# What a binder needs to hold the lysozyme inhibitor Ivy

The target is the bacterial inhibitor of vertebrate lysozyme, often called Ivy, a protein that blocks the lysozyme animals use against bacteria. The binder is an 88-residue minibinder.

Target sequence: MGRISSGGMMFKAITTVAALVIATSAMAQDDLTISSLAKGETTKAAFNQMVQGHKLPAWVMKGGTYTPAQTVTLGDETYQVMSACKPHDCGSQRIAVMWSEKSNQMTGLFSTIDEKTSQEKLTWLNVNDALSIDGKTVLFAALTGSLENHPDGFNFK

Starting binder sequence: GREYVPLILKAKDLKNKDLAKALARVFQDDLGLPPASPVEISESEDELEVVIGYADSREKAEAAKERAEAYLERRGLDDILEVYVGSR

This is the structural model for those sequences.
Amino acid sequence: MGRISSGGMMFKAITTVAALVIATSAMAQDDLTISSLAKGETTKAAFNQMVQGHKLPAWVMKGGTYTPAQTVTLGDETYQVMSACKPHDCGSQRIAVMWSEKSNQMTGLFSTIDEKTSQEKLTWLNVNDALSIDGKTVLFAALTGSLENHPDGFNFK
Amino acid sequence: GREYVPLILKAKDLKNKDLAKALARVFQDDLGLPPASPVEISESEDELEVVIGYADSREKAEAAKERAEAYLERRGLDDILEVYVGSR
Repeated sequence: MGRISSGGMMFKAITTVAALVIATSAMAQDDLTISSLAKGETTKAAFNQMVQGHKLPAWVMKGGTYTPAQTVTLGDETYQVMSACKPHDCGSQRIAVMWSEKSNQMTGLFSTIDEKTSQEKLTWLNVNDALSIDGKTVLFAALTGSLENHPDGFNFK
Repeated sequence: GREYVPLILKAKDLKNKDLAKALARVFQDDLGLPPASPVEISESEDELEVVIGYADSREKAEAAKERAEAYLERRGLDDILEVYVGSR
């Protein structure tokens, strides 16, 4: 029986279409942490630029004790905000990072507290005067737990 | 000793106290004001005041106040937060 269906049957209905649909949705970033940004293929260059010229302790790259990332909106742009502290010593060393996936902009704040004097030293990472007080306020709120306590309180628009 | 003039940030409702604490710390850095040590916070039943820092004259405190107020107005925060110059 030589009745030829048009090439459209086996040509247009290529069975490989299902494989293309599945691959793209599995790449969601479920575990955003400061250490994952530091190690990620698309984010490690921005992280290295953010910390350039600063000597951060090794626990930052290893991950530390961290909280889930939170989203804030500053103007028309959304940011992922992450915080972590020194394992077993969260009162003495803490870091926050704010990252825009859209622009890959990354800024941070590293804090040390002298336990004898309670004096806090803040080190701003890749923050300039053009970054409004809004971003600095978000970073500090992330360090202190205020952002976690009031997740809707730091969207500045 | 020399006494400095405090610049104070007030939250008119305690639901905004964490915002006020964070902004006060950032204003301290941006305005270049020497801090109080330890951080001076006064909380009443319905408001919180945080000392941003100290200026070395009332004229400098008023200039810093104007800069902080401009930020609050630009962001629409002036109805929930207030900056003022305190007594020496």

The site on the target combines three surfaces. Helical residues run from Ser132 to Ser146, including Ile133, Asp134, Lys136, Thr137, Phe140, Ala141 and Thr144. Strand residues Glu120, Leu122 and Trp124 lie on one side, and loop residues His150, Gly153, Phe154, Phe156 and Lys157 complete the patch. It is greasy in places, with charges scattered between.

The binder meets it mostly with its first helix, through Asp18, Leu19, Leu23, Arg25, Val26, Phe27, Asp29 and Asp30. Its second helix adds Tyr71 and Arg75. Every structure and every change in binding here comes from a computer model, not from a lab experiment.

Each mutant is built on the template, meaning the best design so far, and is compared with it.

## Arg25Ser, Phe27Met and Arg75Ser

Do Arg25Ser, Phe27Met and Arg75Ser together leave the binding affinity of the binder intact?

Prediction: No, affinity drops.

In the template, Arg25 on helix 1 lies against the target's Leu122 and Phe140, Phe27 covers Ile133, and Arg75 on helix 2 forms a salt bridge with Asp134. The model finds no reliable placement for the mutant, so its new contacts can't be read. Serine is short and uncharged, so losing the Asp134 salt bridge is a likely contributor, but the three mutations can't be separated. The template stays.

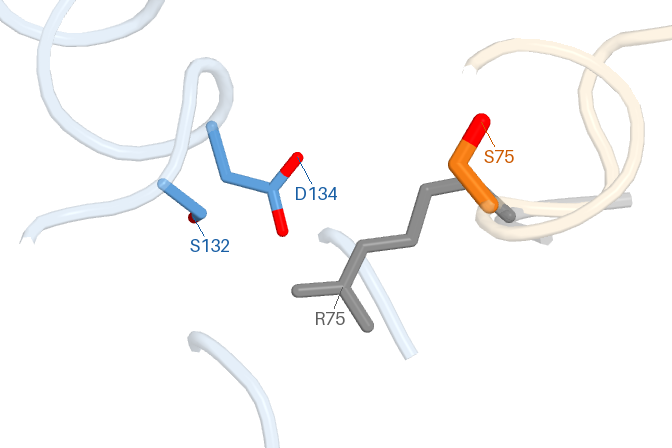
Close-up of Arg75Ser, laid onto the earlier design's pose, near target Ser132 and Asp134; the old side chain is gray, the new one orange and the target blue. Only one of the repeated predictions is pictured each time, with dashes for its possible hydrogen bonds; only those that persist from model to model count as bonds in the text.

## Asp18Ser and Tyr71His

Is the pair Asp18Ser and Tyr71His expected to be affinity-enhancing or affinity-reducing?

Prediction: Expected to be reducing, and strongly so.

Asp18, at the start of helix 1, touches the target's Ser146 and hydrogen-bonds to His150. Tyr71, on helix 2, rests on Ile133 and hydrogen-bonds to Asp134. With both replaced, the modelled complex has no dependable arrangement. Serine gives up the negative charge beside His150, and histidine is a smaller, more polar ring than tyrosine against Ile133. Either loss could matter. The template is unchanged.

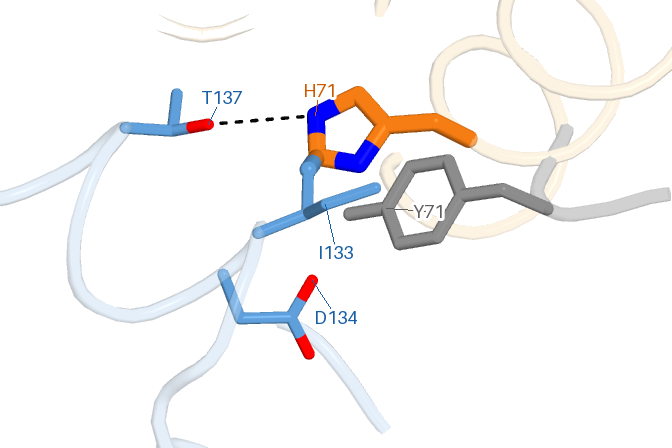
Close-up of Tyr71His, with target residues Ile133, Asp134 and Thr137.

## Leu23Ser

Could I trouble you to assess whether Leu23Ser turns this binder into a better or a worse binder?

Prediction: A worse binder.

Leu23 sits mid-helix 1 and contacts the target's Thr137. This mutation is tested alone, so the predicted loss belongs to it. Serine is smaller and polar, and probably gives up hydrophobic cover. Still, one contact with Thr137 is a thin explanation, and the mutant's own interface is too uncertain to add to it. Leu23 stays in the template.

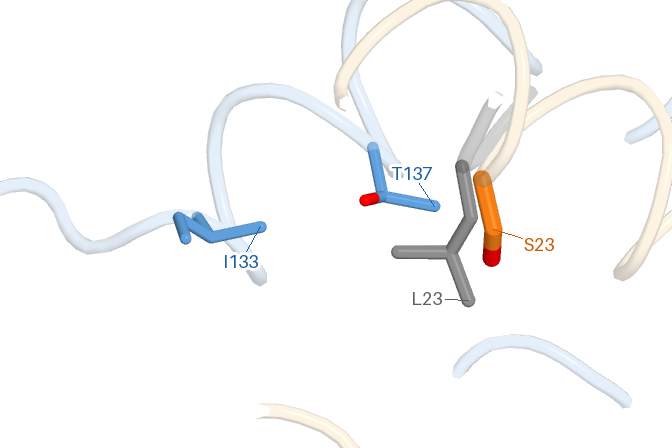
Close-up of Leu23Ser, with target residues Ile133 and Thr137.

## Val26Ile and Gln28Glu

Weaker or stronger: the binder with Val26Ile and Gln28Glu?

Prediction: Weaker, by a wide margin.

Val26 on helix 1 nestles against the target's Ile133, Lys136 and Thr137. Gln28, two residues on, has no steady contact with the target. Isoleucine is only slightly larger than valine and just as greasy, so the size of the drop is surprising. A tight fit at position 26 is one possible reason, but the model gives no trustworthy view of the mutant, and Gln28Glu may share the blame. The template holds.

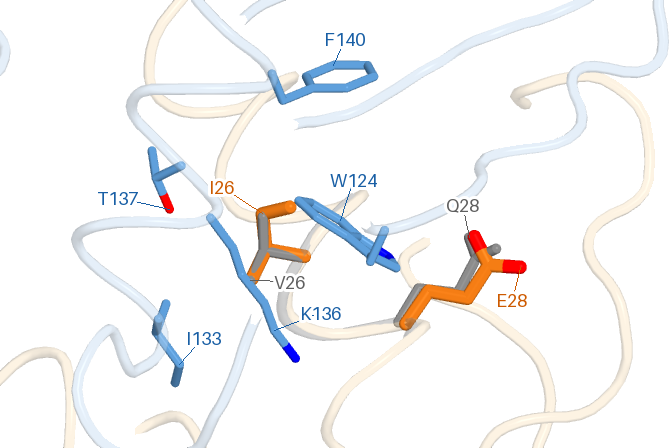
Close-up of Val26Ile and Gln28Glu, with target residues Trp124, Ile133, Lys136, Thr137 and Phe140.

## Ala22His and Tyr71Trp

Does the combination of Ala22His and Tyr71Trp weaken binding?

Prediction: Yes, it does, severely.

Ala22 on helix 1 only grazes the target's Thr137, Phe140 and Phe154. Tyr71 on helix 2 covers Ile133 and hydrogen-bonds to Asp134. Histidine is much bulkier than alanine, and may be too large for a spot where the two proteins already run close. No firm interface emerges for the mutant, and this pair alone can't say which mutation does the harm. The template stays as it was.

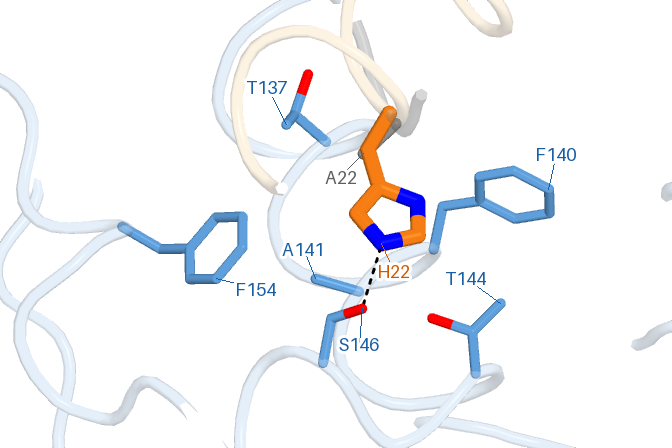
Close-up of Ala22His, with target residues Thr137, Phe140, Ala141, Thr144, Ser146 and Phe154.

## Tyr71Trp

Can the Tyr71Trp variant out-bind the template?

Prediction: Yes, it can.

Here the tryptophan is tested without its earlier partner. In the modelled complex it keeps tyrosine's contact with the target's Ile133 and its hydrogen bond to Asp134, and also reaches Phe156. The larger aromatic surface probably suits this greasy patch. The comparison also clarifies the previous mutant: since Trp71 alone is predicted to help, Ala22His looks responsible for that loss. Trp71 joins the template.

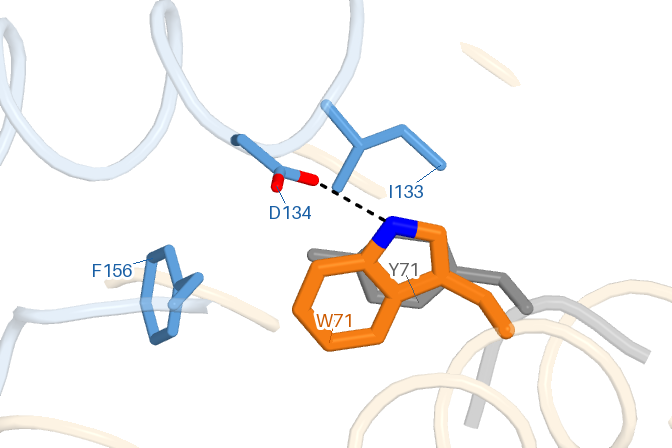
Close-up of Tyr71Trp, with target residues Ile133, Asp134 and Phe156.

## Lys15Asp, Asp18Phe and Leu19Phe

Do Lys15Asp, Asp18Phe and Leu19Phe leave the binding affinity of the binder intact?

Prediction: No, affinity drops sharply.

Lys15, in the loop before helix 1, makes only slight contact with the target's His150. Asp18 hydrogen-bonds to that same histidine, and Leu19 fills space against Phe154 and Phe156. Phenylalanine at 18 can't replace the aspartate's charge or its hydrogen bond, which is a plausible part of the loss. The mutant's contacts are unresolved, so the shares of the three mutations are unknown. The template, with Trp71, carries on.

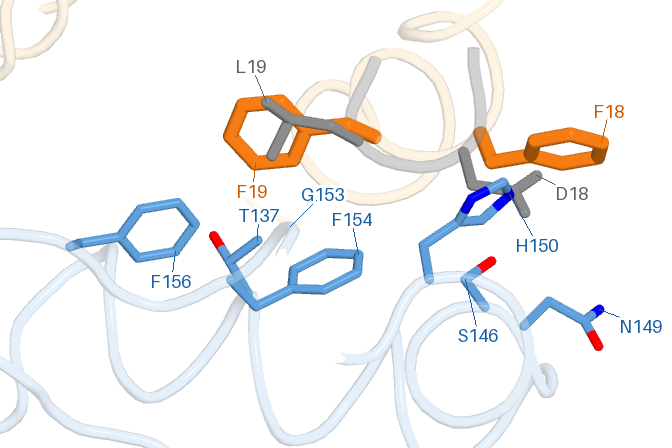
Close-up of Asp18Phe and Leu19Phe, with target residues Thr137, Ser146, Asn149, His150, Gly153, Phe154 and Phe156.

## Leu23Asn, Phe27Leu and Asp30Ser

Is the set Leu23Asn, Phe27Leu and Asp30Ser expected to be affinity-enhancing or affinity-reducing?

Prediction: Expected to be reducing, by a large amount.

All three residues lie on helix 1. Leu23 touches the target's Thr137, while Phe27 and Asp30 both rest on Ile133. The mutations swap a greasy side chain for a polar one, an aromatic ring for a smaller chain, and an acid for a neutral residue. Together they probably thin the hydrophobic cover around Ile133 and Thr137. The model can't place the result reliably, and no single mutation can be blamed. The template is kept.

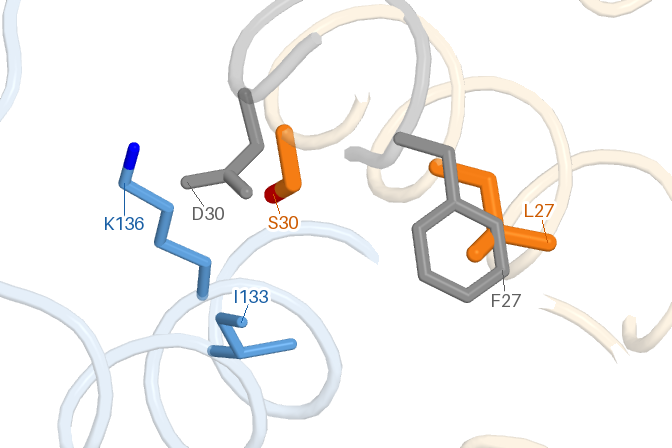
Close-up of Phe27Leu and Asp30Ser, with target residues Ile133 and Lys136.

## Ala22Met and Arg25Lys

Could I trouble you to assess whether Ala22Met with Arg25Lys turns this binder into a better or a worse binder?

Prediction: A much worse binder.

Ala22 skims the target's Thr137, Phe140, Ala141 and Phe154, and Arg25 lies over Leu122 and Phe140. Lysine keeps arginine's positive charge, so charge alone doesn't account for the drop. Methionine's long side chain may crowd position 22, as histidine seemed to. That remains a guess, because the two mutations came together and the mutant has no clear interface. Neither enters the template.

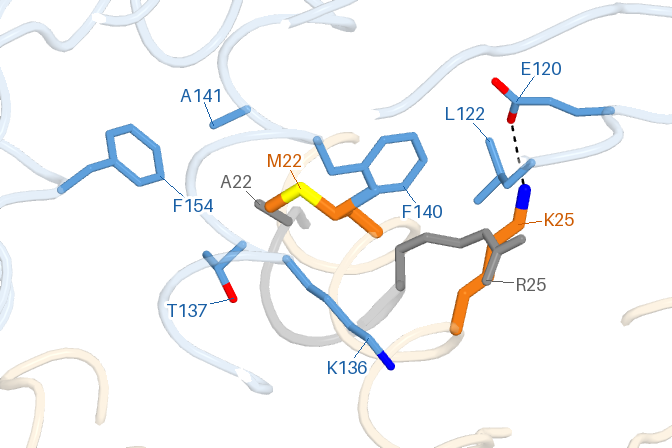
Close-up of Ala22Met and Arg25Lys, with target residues Glu120, Leu122, Lys136, Thr137, Phe140, Ala141 and Phe154.

## Ala22Asn and Asp30Glu

Weaker or stronger: the binder with Ala22Asn and Asp30Glu?

Prediction: Stronger, by a large margin.

Ala22 had only light contacts. In the model, Asn22 settles against the target's Phe140 and Ala141 and hydrogen-bonds to Thr144 and Ser146. Glu30 still covers Ile133, now also touches Ser132, and forms a salt bridge with Lys136. Leu23 loses its contact with Thr137, yet the design improves. Asparagine is polar and of modest size, which probably suits the polar Thr144 and Ser146. The gain belongs to the pair, and both mutations enter the template.

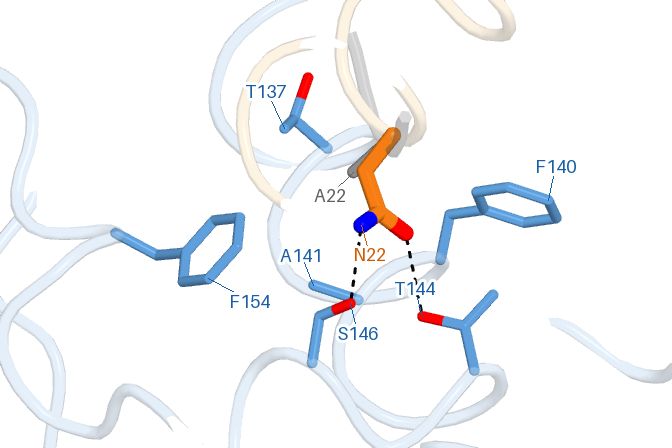
Close-up of Ala22Asn, with target residues Thr137, Phe140, Ala141, Thr144, Ser146 and Phe154.

## Lys15Glu, Asp18Glu and Val26Ala

Does the trio Lys15Glu, Asp18Glu and Val26Ala weaken binding?

Prediction: No, it strengthens it.

Lys15 had brushed the target's His150; Glu15 has no steady contact. Glu18 keeps the acid and still touches His150, but its hydrogen bond now goes to Ser146. Ala26 gives up Ile133 while keeping Lys136 and Thr137. Nearby, Asn22 gains a hydrogen bond to the backbone of Ala141, Leu23 regains Thr137, and Arg25 picks up a salt bridge with Glu120. The smaller alanine may let the helix sit better, though nothing isolates it. All three mutations join the template.

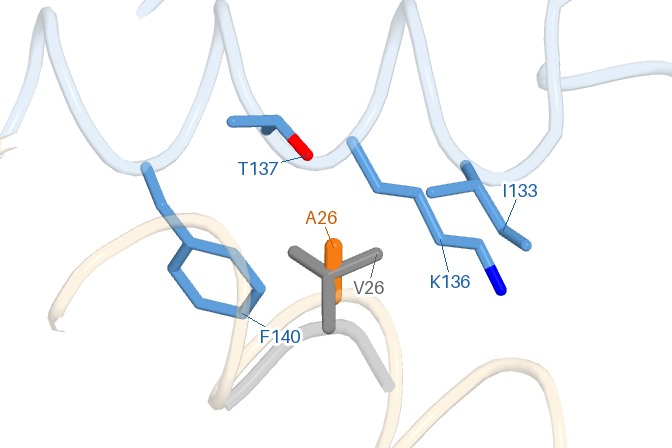
Close-up of Val26Ala, with target residues Ile133, Lys136, Thr137 and Phe140.

## Ala26Trp, Asp29Trp and Trp71Asn

Can the variant with Ala26Trp, Asp29Trp and Trp71Asn out-bind the template?

Prediction: No, it falls far short.

Ala26 sits against the target's Lys136 and Thr137. Asp29, further along helix 1, hydrogen-bonds to Trp124 and forms a salt bridge with Lys136. Trp71 covers Ile133 and Phe156. The mutant puts a very large ring at 26, removes the acid at 29 and strips the aromatic from 71. Each is a plausible cost, but they can't be ranked, and the mutant's pose is unsettled. The template remains.

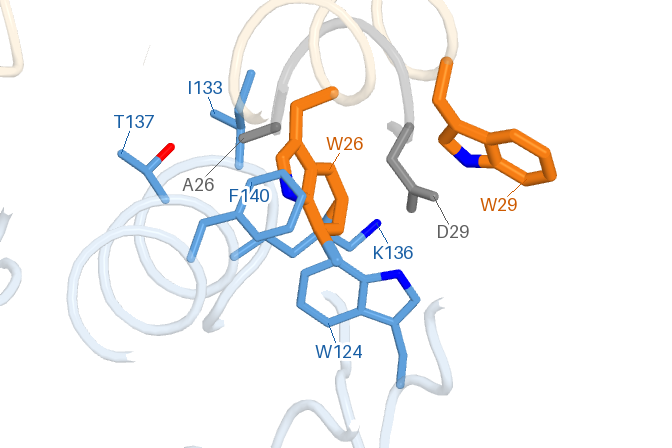
Close-up of Ala26Trp and Asp29Trp, with target residues Trp124, Ile133, Lys136, Thr137 and Phe140.

## Arg25Glu

Does Arg25Glu leave the binding affinity of the binder intact?

Prediction: No, affinity drops heavily.

In the current template, Arg25 pairs with the target's Glu120 and lies on Phe140. This single mutation reverses its charge. A glutamate here would probably repel Glu120 instead of attracting it, which fits the large predicted loss, although the mutant's actual contacts can't be read. Arg25 stays.

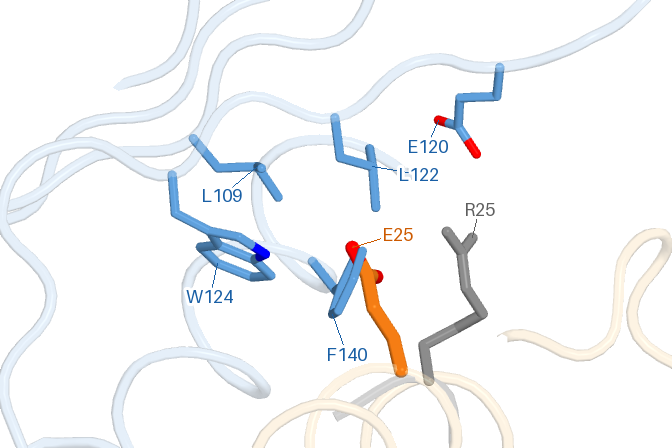
Close-up of Arg25Glu, laid onto the earlier design's pose, with target residues Leu109, Glu120, Leu122, Trp124 and Phe140.

## Leu23Asp, Asp29His and Arg75Leu

Is the set Leu23Asp, Asp29His and Arg75Leu expected to be affinity-enhancing or affinity-reducing?

Prediction: Expected to be reducing, and by a lot.

Leu23 touches the target's Thr137, Asp29 pairs with Lys136 and hydrogen-bonds to Trp124, and Arg75 on helix 2 pairs with Asp134 while resting on Phe156. The mutations put a charge where there was a greasy side chain and remove the charged partners of both Lys136 and Asp134. Losing those salt bridges probably hurts, but the individual effects are hidden, and no stable interface shows what replaces them. The template is unchanged.

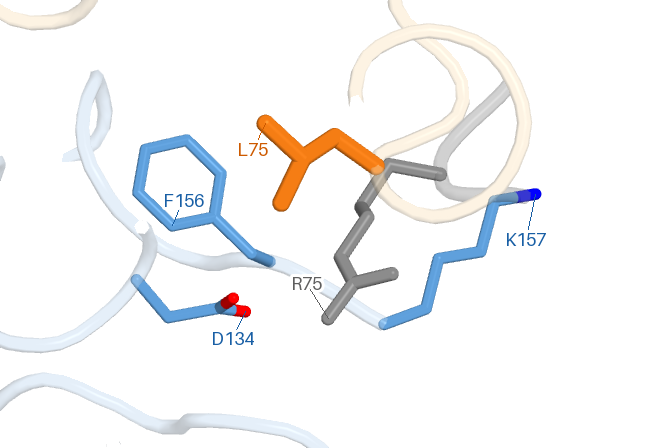
Close-up of Arg75Leu, laid onto the earlier design's pose, with target residues Asp134, Phe156 and Lys157.

## Arg25Glu and Leu77Phe

Could I trouble you to assess whether Arg25Glu with Leu77Phe turns this binder into a better or a worse binder?

Prediction: A much worse binder.

Leu77, in the loop after helix 2, touches the target's Phe156. Arg25 again gives up its salt bridge with Glu120. Arg25Glu was already predicted to be very damaging alone, so the same charge clash probably dominates here. Phenylalanine at 77 does not rescue it, and its own effect stays unknown. The template keeps Arg25 and Leu77.

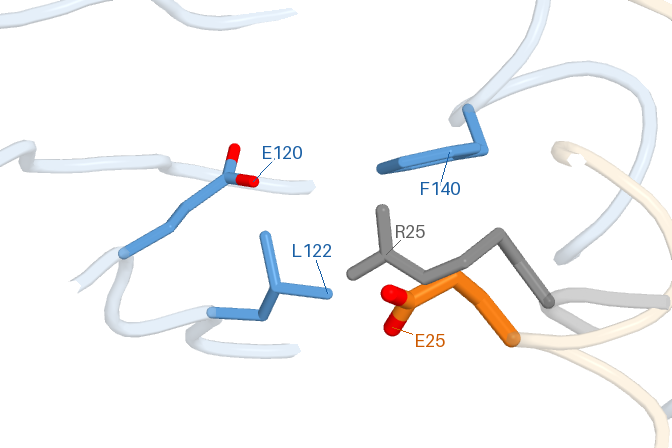
Close-up of Arg25Glu, with target residues Glu120, Leu122 and Phe140.

## Arg25His

Weaker or stronger: the binder with Arg25His?

Prediction: Weaker, by a wide margin.

This time the model does show what remains. His25 still rests on the target's Phe140, but the salt bridge with Glu120 is gone. Histidine is shorter than arginine and usually carries little positive charge, so it is a poor stand-in as Glu120's partner. Contact with Phe140 appears not to be enough on its own. Arg25 remains in the template.

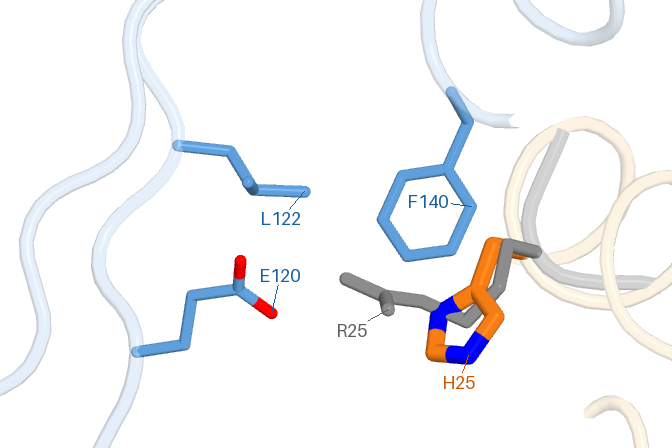
Close-up of Arg25His, with target residues Glu120, Leu122 and Phe140.

## Ala63Glu and Arg75Lys

Does the pair Ala63Glu and Arg75Lys weaken binding?

Prediction: No, it strengthens it.

Residue 63, on helix 2, has no steady contact with the target before or after. Lys75 keeps the salt bridge with Asp134 and gains a hydrogen bond to the backbone of Lys157, while arginine's contact with Phe156 disappears. Leu23 also loses Thr137. Keeping a positive charge near Asp134 probably matters, but the contacts don't explain what Glu63 contributes, and the pair shares the credit. Both mutations enter the template.

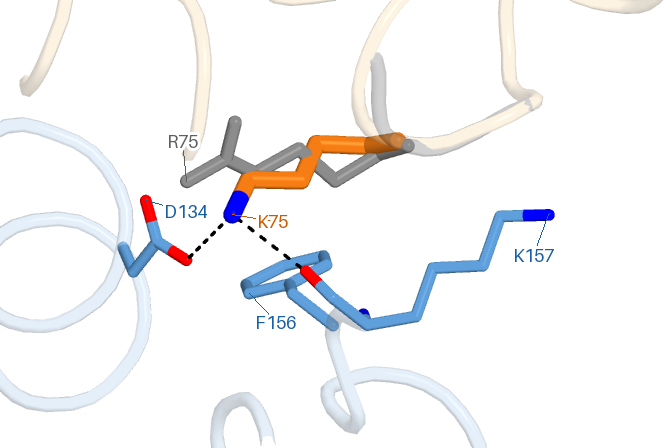
Close-up of Arg75Lys, with target residues Asp134, Phe156 and Lys157.

## The final design

The last template is the overall best, predicted to bind far better than the starting design. It carries Lys15Glu, Asp18Glu, Ala22Asn, Val26Ala, Asp30Glu, Ala63Glu, Tyr71Trp and Arg75Lys.

Final binder sequence: GREYVPLILKAKDLENKELAKNLARAFQDELGLPPASPVEISESEDELEVVIGYADSREKAEEAKERAEAWLERKGLDDILEVYVGSR

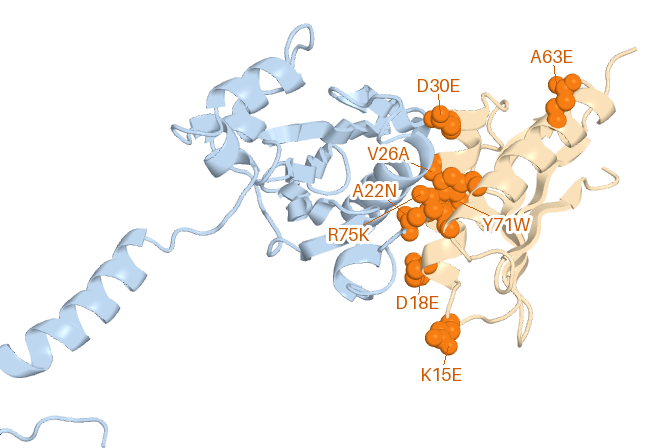
The whole final complex, with the target in pale blue, the binder in pale orange and the side chains that differ from the start as orange spheres.

## What this target wants from a binder

The predictions favor a first helix that mixes charge, small side chains and grease in set places. Position 25 is the clearest case: arginine pairs with the target's Glu120, and every replacement tried there came with a loss, including glutamate and histidine on their own. Position 22 favors asparagine, which can hydrogen-bond to Thr144 and Ser146; histidine looks harmful, and methionine appeared only in a losing pair.

Acids suit positions 18, 29 and 30, facing Ser146 and His150 at one end and Lys136 at the other. Mutants that removed them did worse, though always alongside other mutations. Position 26 seems to prefer a small side chain, again without an isolated test. Leu23 is worth keeping, since serine alone was predicted to hurt, even though its contact with Thr137 comes and goes. Phe27 and Leu19 cover Ile133 and the Phe154 and Phe156 pair; their replacements failed only in groups.

On the second helix, tryptophan at 71 is well supported as a broad aromatic cover for Ile133 and Phe156. Position 75 favors a positive charge opposite Asp134, with lysine part of the best design.

What to avoid, on these predictions, is a negative charge facing Glu120, bulk at position 22, and probably the loss of the charged partners of Lys136 and Asp134.